Client: The target is a putative quinol monooxygenase from Gammaproteobacteria: MSEINVIATLHVVEYAKSEVKAQMKKLVTLSRAEAGCLRYDFYQIDTVGLPGIKNTGGDFTVIESWKNSNALKSHSESDHFTAFISHFSDAEMEITLQIIEKV

The starting nanobody, numbered sequentially along its chain, is: EVQLVESGGGVVQPGGSLRLSCAASGSISSLYNGAWYRQAPGKQRELVALIGPSGRIHSADSVKGRFTISRVNAKDTVYLQMNSLRPEDTALYYCYMFQFGYFRLETYWGQGTLVTVSS

Predicted starting complex, target first:
């Protein structure tokens, strides 16, 4: 029905950060090729930030936009998404998700 | 707490069949994704097959046409039917499930069930 926007925040132990970057580049490429993917952008959260703006709440962020809920569902059921999350243990990486809408 | 219990592994001759099952205990929703992984000695763990809550299936190329993943939601159970087994299918097979919880992705691994294909 309507566009779905997602913020995924990754908490990653220091020794796994390099591997998360490498695996996420593959996930980004494959996710952007999915029908219904409007946006799939990977960011590292800058720990320094800007004067007066202190970063909190994670190490990396993925900002996603999907044509509709079925597109997001297909992404969550994809082999490339499953391969990414299963590559890391819960001790190495935790993912939090927010579904957001434009007001 | 969700726990995954695998069963159905064993020793079988080439060309034989086995059916693995993975039952989730505890509070899991019907919206979980299920998967089977395998790891042969000295090799990296690899995805064998996955099945989503919609019933959508993906399988590794090496097992397409021979292995079939399925699910029975009333039992919170995922199955792997393995036909035409080959020696290279010998591995420890792990059940993997994940679901989207309140604020985070929740993932679960089974302890593994051994499949040995030997002549």
């Amino acid at each position: 029905m309507s566009e779905i926007n997602v913020i995924a925040t990754l908490h990653v132990v220091e020794y796994a950060k390099s591997e998360v970057k490498a695996q996420m580049k593959k996930l980004v490429t494959l996710s952007r090729a999915e029908a219904g993917c409007l946006r799939y952008d990977f960011y590292q959260i800058d720990t320094v930030g800007l004067p007066g703006i202190k970063n909190t709440g994670g190490d990396f962020t993925v900002i996603e936009s999907w044509k509709n809920s079925n597109a997001l569902k297909s992404h969550s059921e994809s082999d490339h998404f499953t391969a990414f999350i299963s590559h890391f243990s819960d001790a190495e990486m935790e993912i939090t998700l927010q579904i957001i809408e434009k007001v | 707490e969700v726990q995954l219990v695998e069963s159905g592994g064993g020793v079988v001759q080439p060309g034989g069949s086995l059916r693995l099952s993975c039952a989730a205990s505890g509070s899991i929703s019907s919206l979980y994704n299920g998967a089977w992984y395998r790891q042969a000695p000295g090799k990296q763990r690899e995805l064998v097959a996955l099945i989503g809550p919609s019933g959508r299936i993906h399988s590794a190329d090496s097992v397409k046409g021979r292995f079939t993943i399925s699910r029975v939601n009333a039992k919170d159970t995922v199955y792997l039917q393995m036909n035409s087994l080959r020696p290279e299918d010998t591995a420890l097979y792990y059940c993997y499930m994940f679901q989207f919880g309140y604020f985070r992705l929740e993932t679960y691994w089974g302890q593994g069930t051994l499949v040995t294909v030997s002549s």

Consultant: All structures and binding changes here are computed predictions, not laboratory measurements.

Client: Consider S54Y/F103T. The binder's Ser54, in CDR2, hydrogen-bonds to target Glu77, while Phe103 in CDR3 only grazes target Thr96 and Leu97. Does this raise, lower, or preserve predicted binding?

Consultant: It raises it greatly, and this variant becomes the working design. Tyr54 keeps a backbone hydrogen bond to Glu77 and lies against both Lys73 and Glu77 on the target helix. Thr103 hardly reaches the target. The ring covering those long side chains may explain the gain, though neither replacement is tested alone.

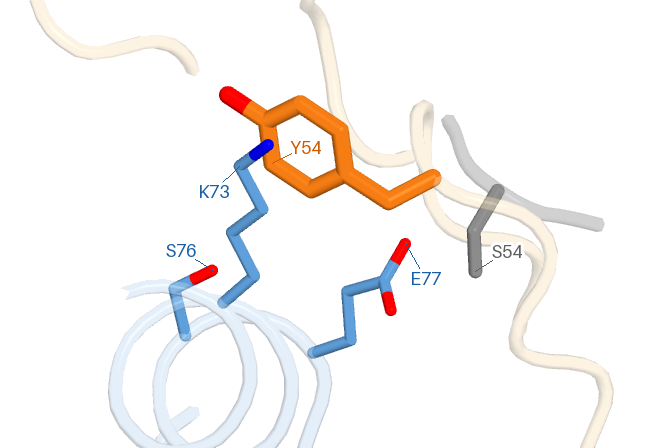
S54Y beside target Lys73, Ser76 and Glu77, with the old side chain gray, the new one orange and target residues blue. Only one of the repeated predictions is pictured each time, with dashes for its possible hydrogen bonds; only those that persist from model to model count as bonds in the text.

Client: In CDR3, Tyr96 rests on target Ile85 and Ser86, and Phe100 on target Ser76, Phe81 and Leu97. Is Y96I/F100T predicted to improve on the working design?

Consultant: No, it is a large step backward, and no reliable bound arrangement emerges. The smaller side chains probably cannot cover the largely hydrophobic surface that the rings do.

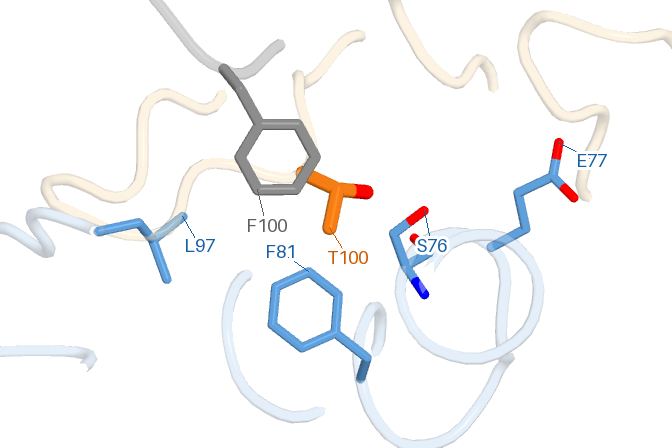
F100T laid onto the working design's pose, near target Ser76, Phe81 and Leu97.

Client: In CDR2, Tyr54 covers target Lys73 and Glu77, and Arg56 leans on that same glutamate. Does Y54L/R56S improve predicted binding?

Consultant: No, it makes it much worse. Leu54 reaches the same residues as the tyrosine and Ser56 hydrogen-bonds to target Glu77, but binder Gly55 loses its backbone bond there. The contacts hardly explain so large a drop; broader side chains may simply cover this helix better.

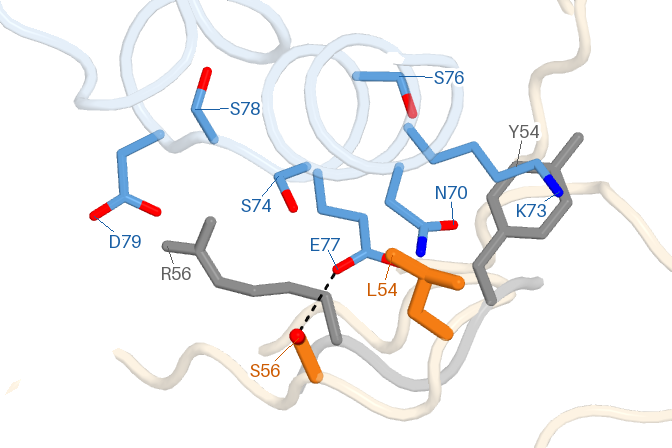
Y54L/R56S with target Lys73, Glu77 and Asp79.

Client: Suppose Y54Q/F98I were present, changing that tyrosine along with CDR3's Phe98, which sits on target Phe81, Thr82 and Ile85. Would the nanobody be a poorer binder?

Consultant: Yes, a far poorer one is predicted. Gln54 keeps its backbone bond to target Glu77 but no longer lies against it, and Ile98 loses target Phe81. Binder Tyr96 and Phe100 also shed contacts. Either missing ring could be responsible.

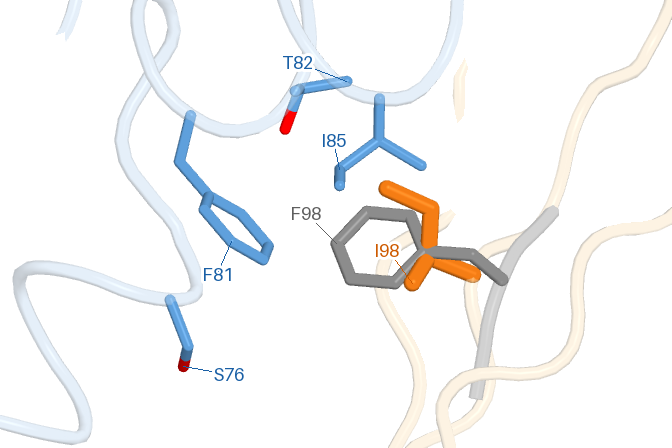
F98I with target Phe81, Thr82 and Ile85.

Client: Gly55 in CDR2 bonds to target Glu77 through its backbone, and Thr107 in CDR3 hydrogen-bonds to Asp90 in a target loop. For G55S/T107F, which way does binding move?

Consultant: Downward: predicted binding deteriorates sharply. Ser55 only brushes Glu77, while Phe107 rests against target Ser89 and Asp90. Both hydrogen bonds are gone, and a nonpolar ring is probably a poor partner for a carboxylate.

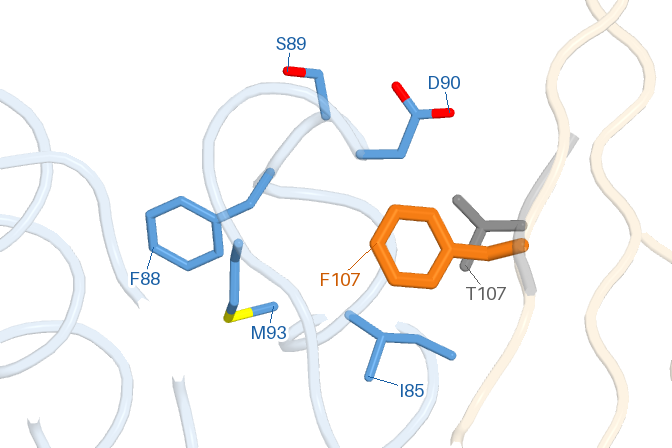
T107F with target Ser89 and Asp90.

Client: Consider P53F/T103I. Pro53 in CDR2 sits against target Glu77, and Thr103 in CDR3 skims target Thr96. Is predicted binding raised, lowered, or preserved?

Consultant: Lowered. Phe53 exchanges the proline's packing for a backbone hydrogen bond to Glu77, and Ile103 stays at the margin. Proline restricts the backbone, so losing it may loosen CDR2, although the replacements are not separated here.

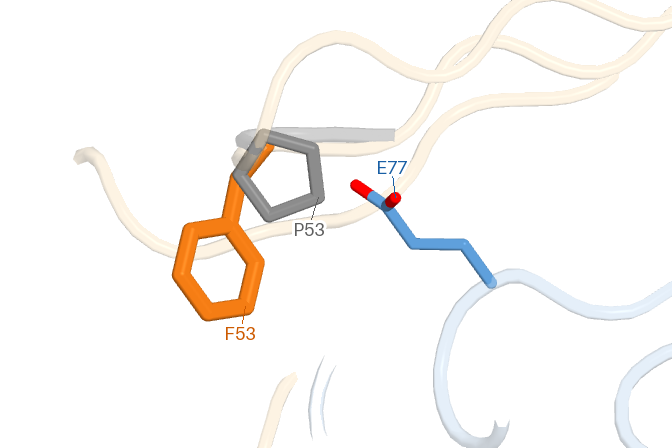
P53F beside target Glu77.

Client: Leu50 in CDR2 contacts target Asp79 and Thr82. Is L50V predicted to be an improvement?

Consultant: No, it is roughly equal, so leucine stays. The shorter valine scarcely reaches either residue, while binder Arg56 gains a hydrogen bond to the backbone of target Glu77. Either the leucine's packing matters little or the new bond compensates.

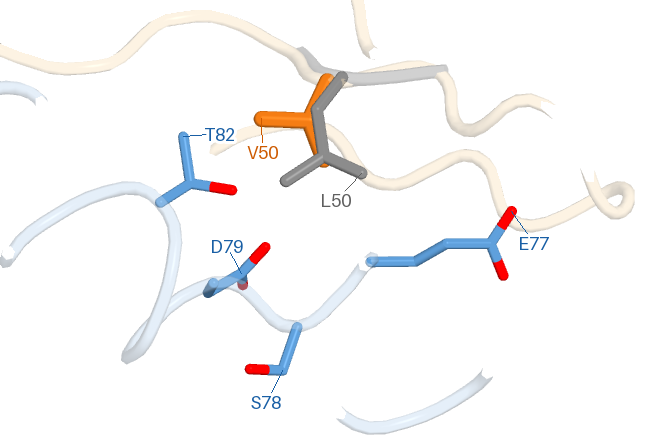
L50V with target Asp79 and Thr82.

Client: L50W/H58R enlarges that leucine and replaces CDR2's His58, which touches and hydrogen-bonds to target Asp79. Does it improve predicted binding?

Consultant: No, it makes it much worse. Arg58 forms a salt bridge with Asp79 and hydrogen-bonds to target Glu77 and Thr82, both of which Trp50 also touches. However, binder Tyr54 and Gly55 lose their hold on Glu77. The bulkier pair may displace the tip of CDR2, so attractive new contacts can come at the cost of existing ones.

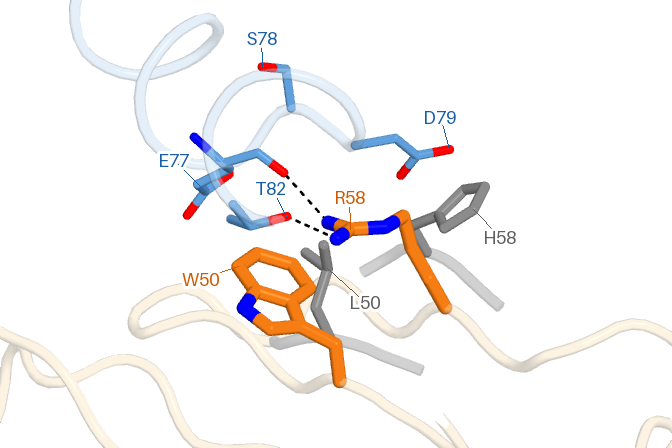
L50W/H58R with target Glu77, Asp79 and Thr82.

Client: Suppose P53H alone were present, removing the binder proline that rests on target Glu77. Would this be a poorer binder?

Consultant: Yes, it is predicted to be poorer. Like phenylalanine, His53 makes a backbone bond to Glu77 but loses the packing. With the position now isolated, the proline's compact shape or rigidity looks useful.

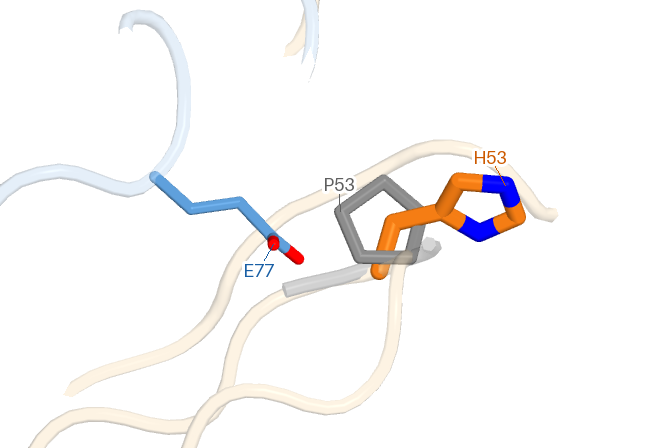
P53H beside target Glu77.

Client: Binder Tyr96 lies on target Ile85 and Ser86, and binder Thr107 bonds to target Asp90. What direction does binding take with Y96L/T107V?

Consultant: Steeply downward in the prediction, with no dependable placement on the target. Valine resembles threonine in shape but lacks its hydroxyl, and leucine lacks tyrosine's flat face. Either loss could matter.

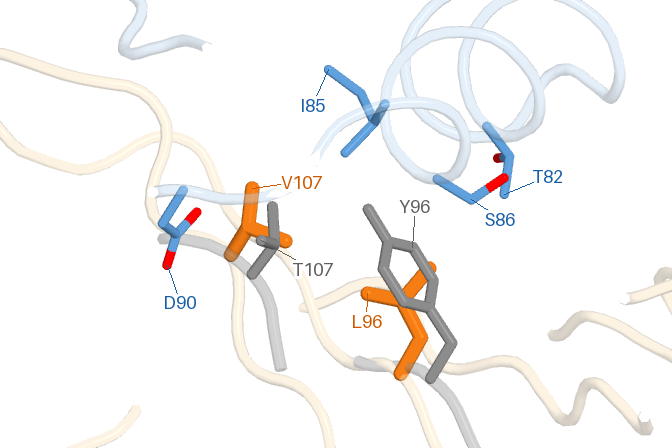
Y96L/T107V with target Ile85, Ser86 and Asp90.

Client: Consider R56Y, at the CDR2 arginine that leans on target Glu77. Does it raise, lower, or preserve predicted binding?

Consultant: It raises it, and the replacement joins the working design. Tyr56 lies across target Glu77 and Asp79 and hydrogen-bonds to the latter. Although this patch is acidic, a ring tipped with a hydroxyl seems to fit it better than a flexible, positively charged chain.

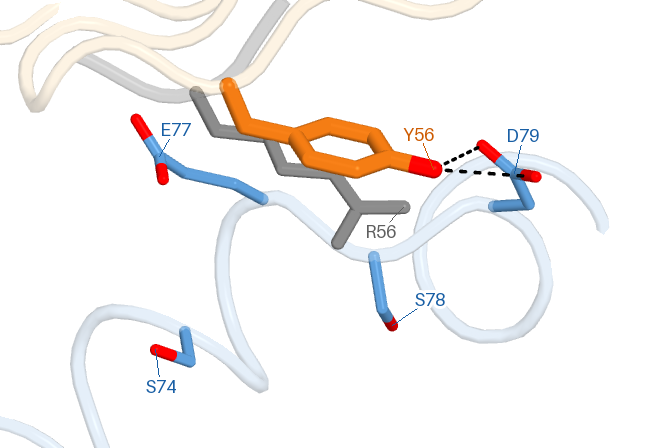
R56Y with target Glu77 and Asp79.

Client: Phe100 in CDR3 nestles among target Ser76, Phe81 and Leu97. Does F100W improve predicted binding?

Consultant: No, it makes it far worse, and the binder's position becomes uncertain. Tryptophan is probably too large for this space between helix and strand. Being aromatic is apparently not enough.

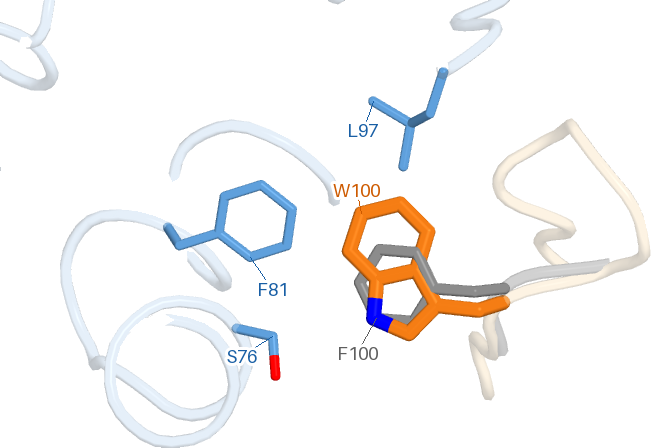
F100W with target Ser76, Phe81 and Leu97.

Client: Leu105 in CDR3 touches target Ile85 and Ile95, and pairs with Ile95 backbone to backbone. Is L105I predicted to improve on the working design?

Consultant: Yes, it is an improvement, and it is carried forward. Ile105 keeps the backbone bond and now packs against Ile95 and Leu97 of the target strand, leaving Ile85. Binder Arg104 regains packing on target Glu94, though some CDR2 contacts lapse. Beta-branched residues favor extended backbones, which may suit this strand pairing.

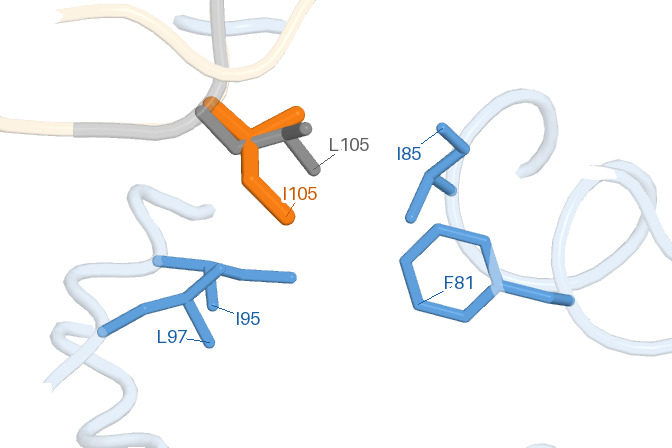
L105I with target Ile85, Ile95 and Leu97.

Client: Tyr32 in CDR1 has no lasting target contact, whereas binder Tyr56 spans target Glu77 and Asp79. Suppose Y32F/Y56R were present. Would binding be poorer?

Consultant: Yes, it is computed to be poorer. Phe32 likewise makes no lasting contact, and Arg56 engages Glu77 but not Asp79. Since R56Y helps by itself, reversing it is the likely cause.

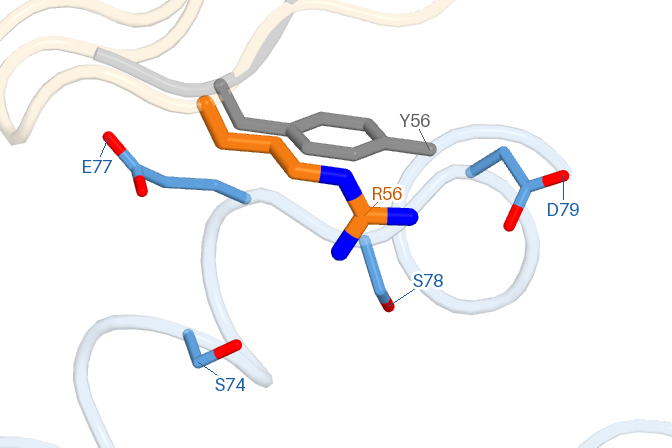
Y56R with target Glu77 and Asp79.

Client: Arg104 in CDR3 lies along target Glu94 and forms a salt bridge with it. For R104D, what is the direction of any change?

Consultant: Downward: predicted binding falls heavily, leaving no trustworthy complex to inspect. Aspartate presumably turns the attraction to Glu94 into repulsion.

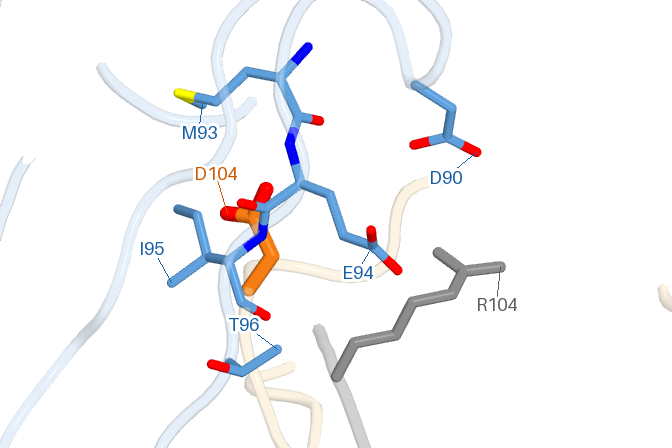
R104D laid onto the working design's pose, near target Glu94 and Thr96.

Client: Consider G52P, at a CDR2 glycine that only just reaches target Glu77. Is predicted binding raised, lowered, or preserved?

Consultant: Greatly lowered. Pro52 itself settles against Glu77, but binder Tyr54 and Tyr56 both lose their packing there, and Tyr54 also loses its backbone bond. Proline may crowd the site or reshape a loop that relies on glycine's flexibility.

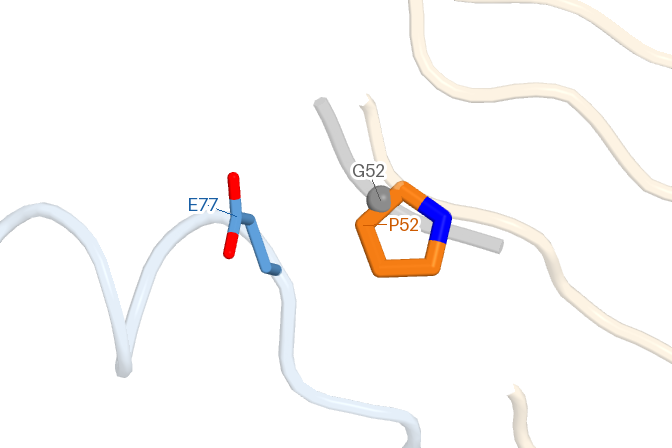
G52P beside target Glu77.

Client: G52N/F98H changes that glycine together with binder Phe98, which covers target Phe81, Thr82 and Ile85. Is it predicted to be an improvement?

Consultant: No, it is a major step backward, without a convincing bound structure. Histidine is probably too polar for that patch, and asparagine may crowd CDR2, but their effects cannot be told apart.

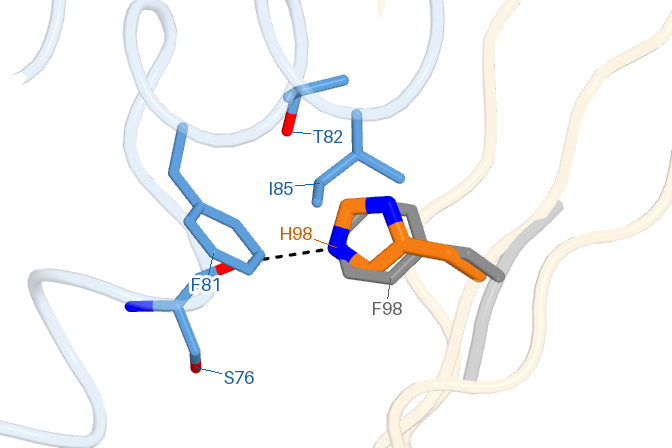
F98H with target Phe81, Thr82 and Ile85.

Client: F98D/T107Y replaces the same phenylalanine and the binder threonine bonded to target Asp90. Does it improve predicted binding?

Consultant: No, it makes it far worse, and the new contacts cannot be read with confidence. Burying a charge against target Phe81 and Ile85 would likely be costly, and tyrosine may be too long to reproduce the threonine's bond.

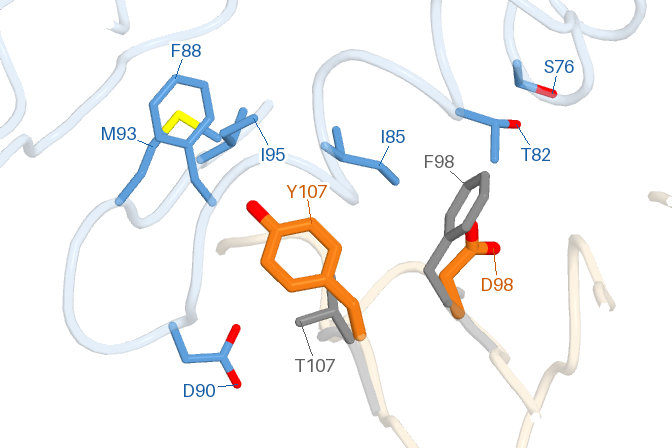
F98D/T107Y laid onto the working design's pose, near target Thr82, Ile85 and Asp90.

Client: Which design is best overall?

Consultant: The one carrying S54Y/R56Y/F103T/L105I. It is predicted to bind far better than the start, with a confidently modelled interface: EVQLVESGGGVVQPGGSLRLSCAASGSISSLYNGAWYRQAPGKQRELVALIGPYGYIHSADSVKGRFTISRVNAKDTVYLQMNSLRPEDTALYYCYMFQFGYTRIETYWGQGTLVTVSS

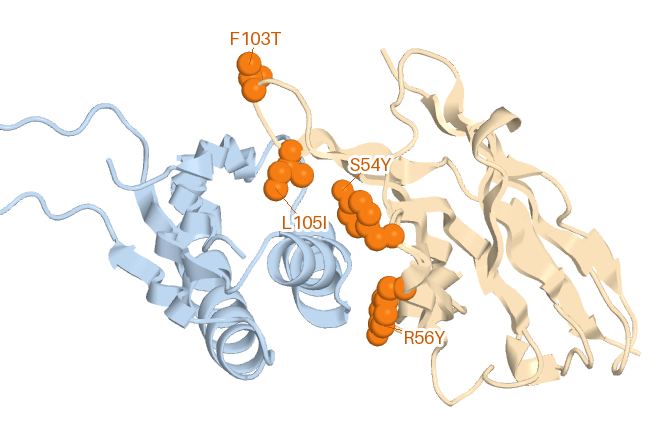
The final complex, with the target pale blue, the binder pale orange and side chains that differ from the start as orange spheres.

Client: What does this target want from a binder?

Consultant: The predictions favor tyrosines at binder positions 54 and 56, spread over the charged helical surface of target Lys73, Glu77 and Asp79. They also favor keeping CDR2's Gly52 and Pro53 and, less certainly, Gly55. Position 50 accepts leucine or valine.

In CDR3, they favor Phe98 and Phe100 on the hydrophobic patch around target Phe81, Ile105 along target Ile95 and Leu97, and a positive Arg104 opposite target Glu94. Binder Tyr96 on target Ser86 and binder Thr107 on target Asp90 also seem worth keeping, although positions 96, 98 and 107 change only in paired variants. Framework Tyr37 hydrogen-bonds to target Ser86 but is untested.

The predictions argue against reversing the binder's charge at 104, enlarging the ring at 100, making the contacting CDR3 rings smaller or more polar, and adding bulk in CDR2 that pulls Tyr54 off target Glu77.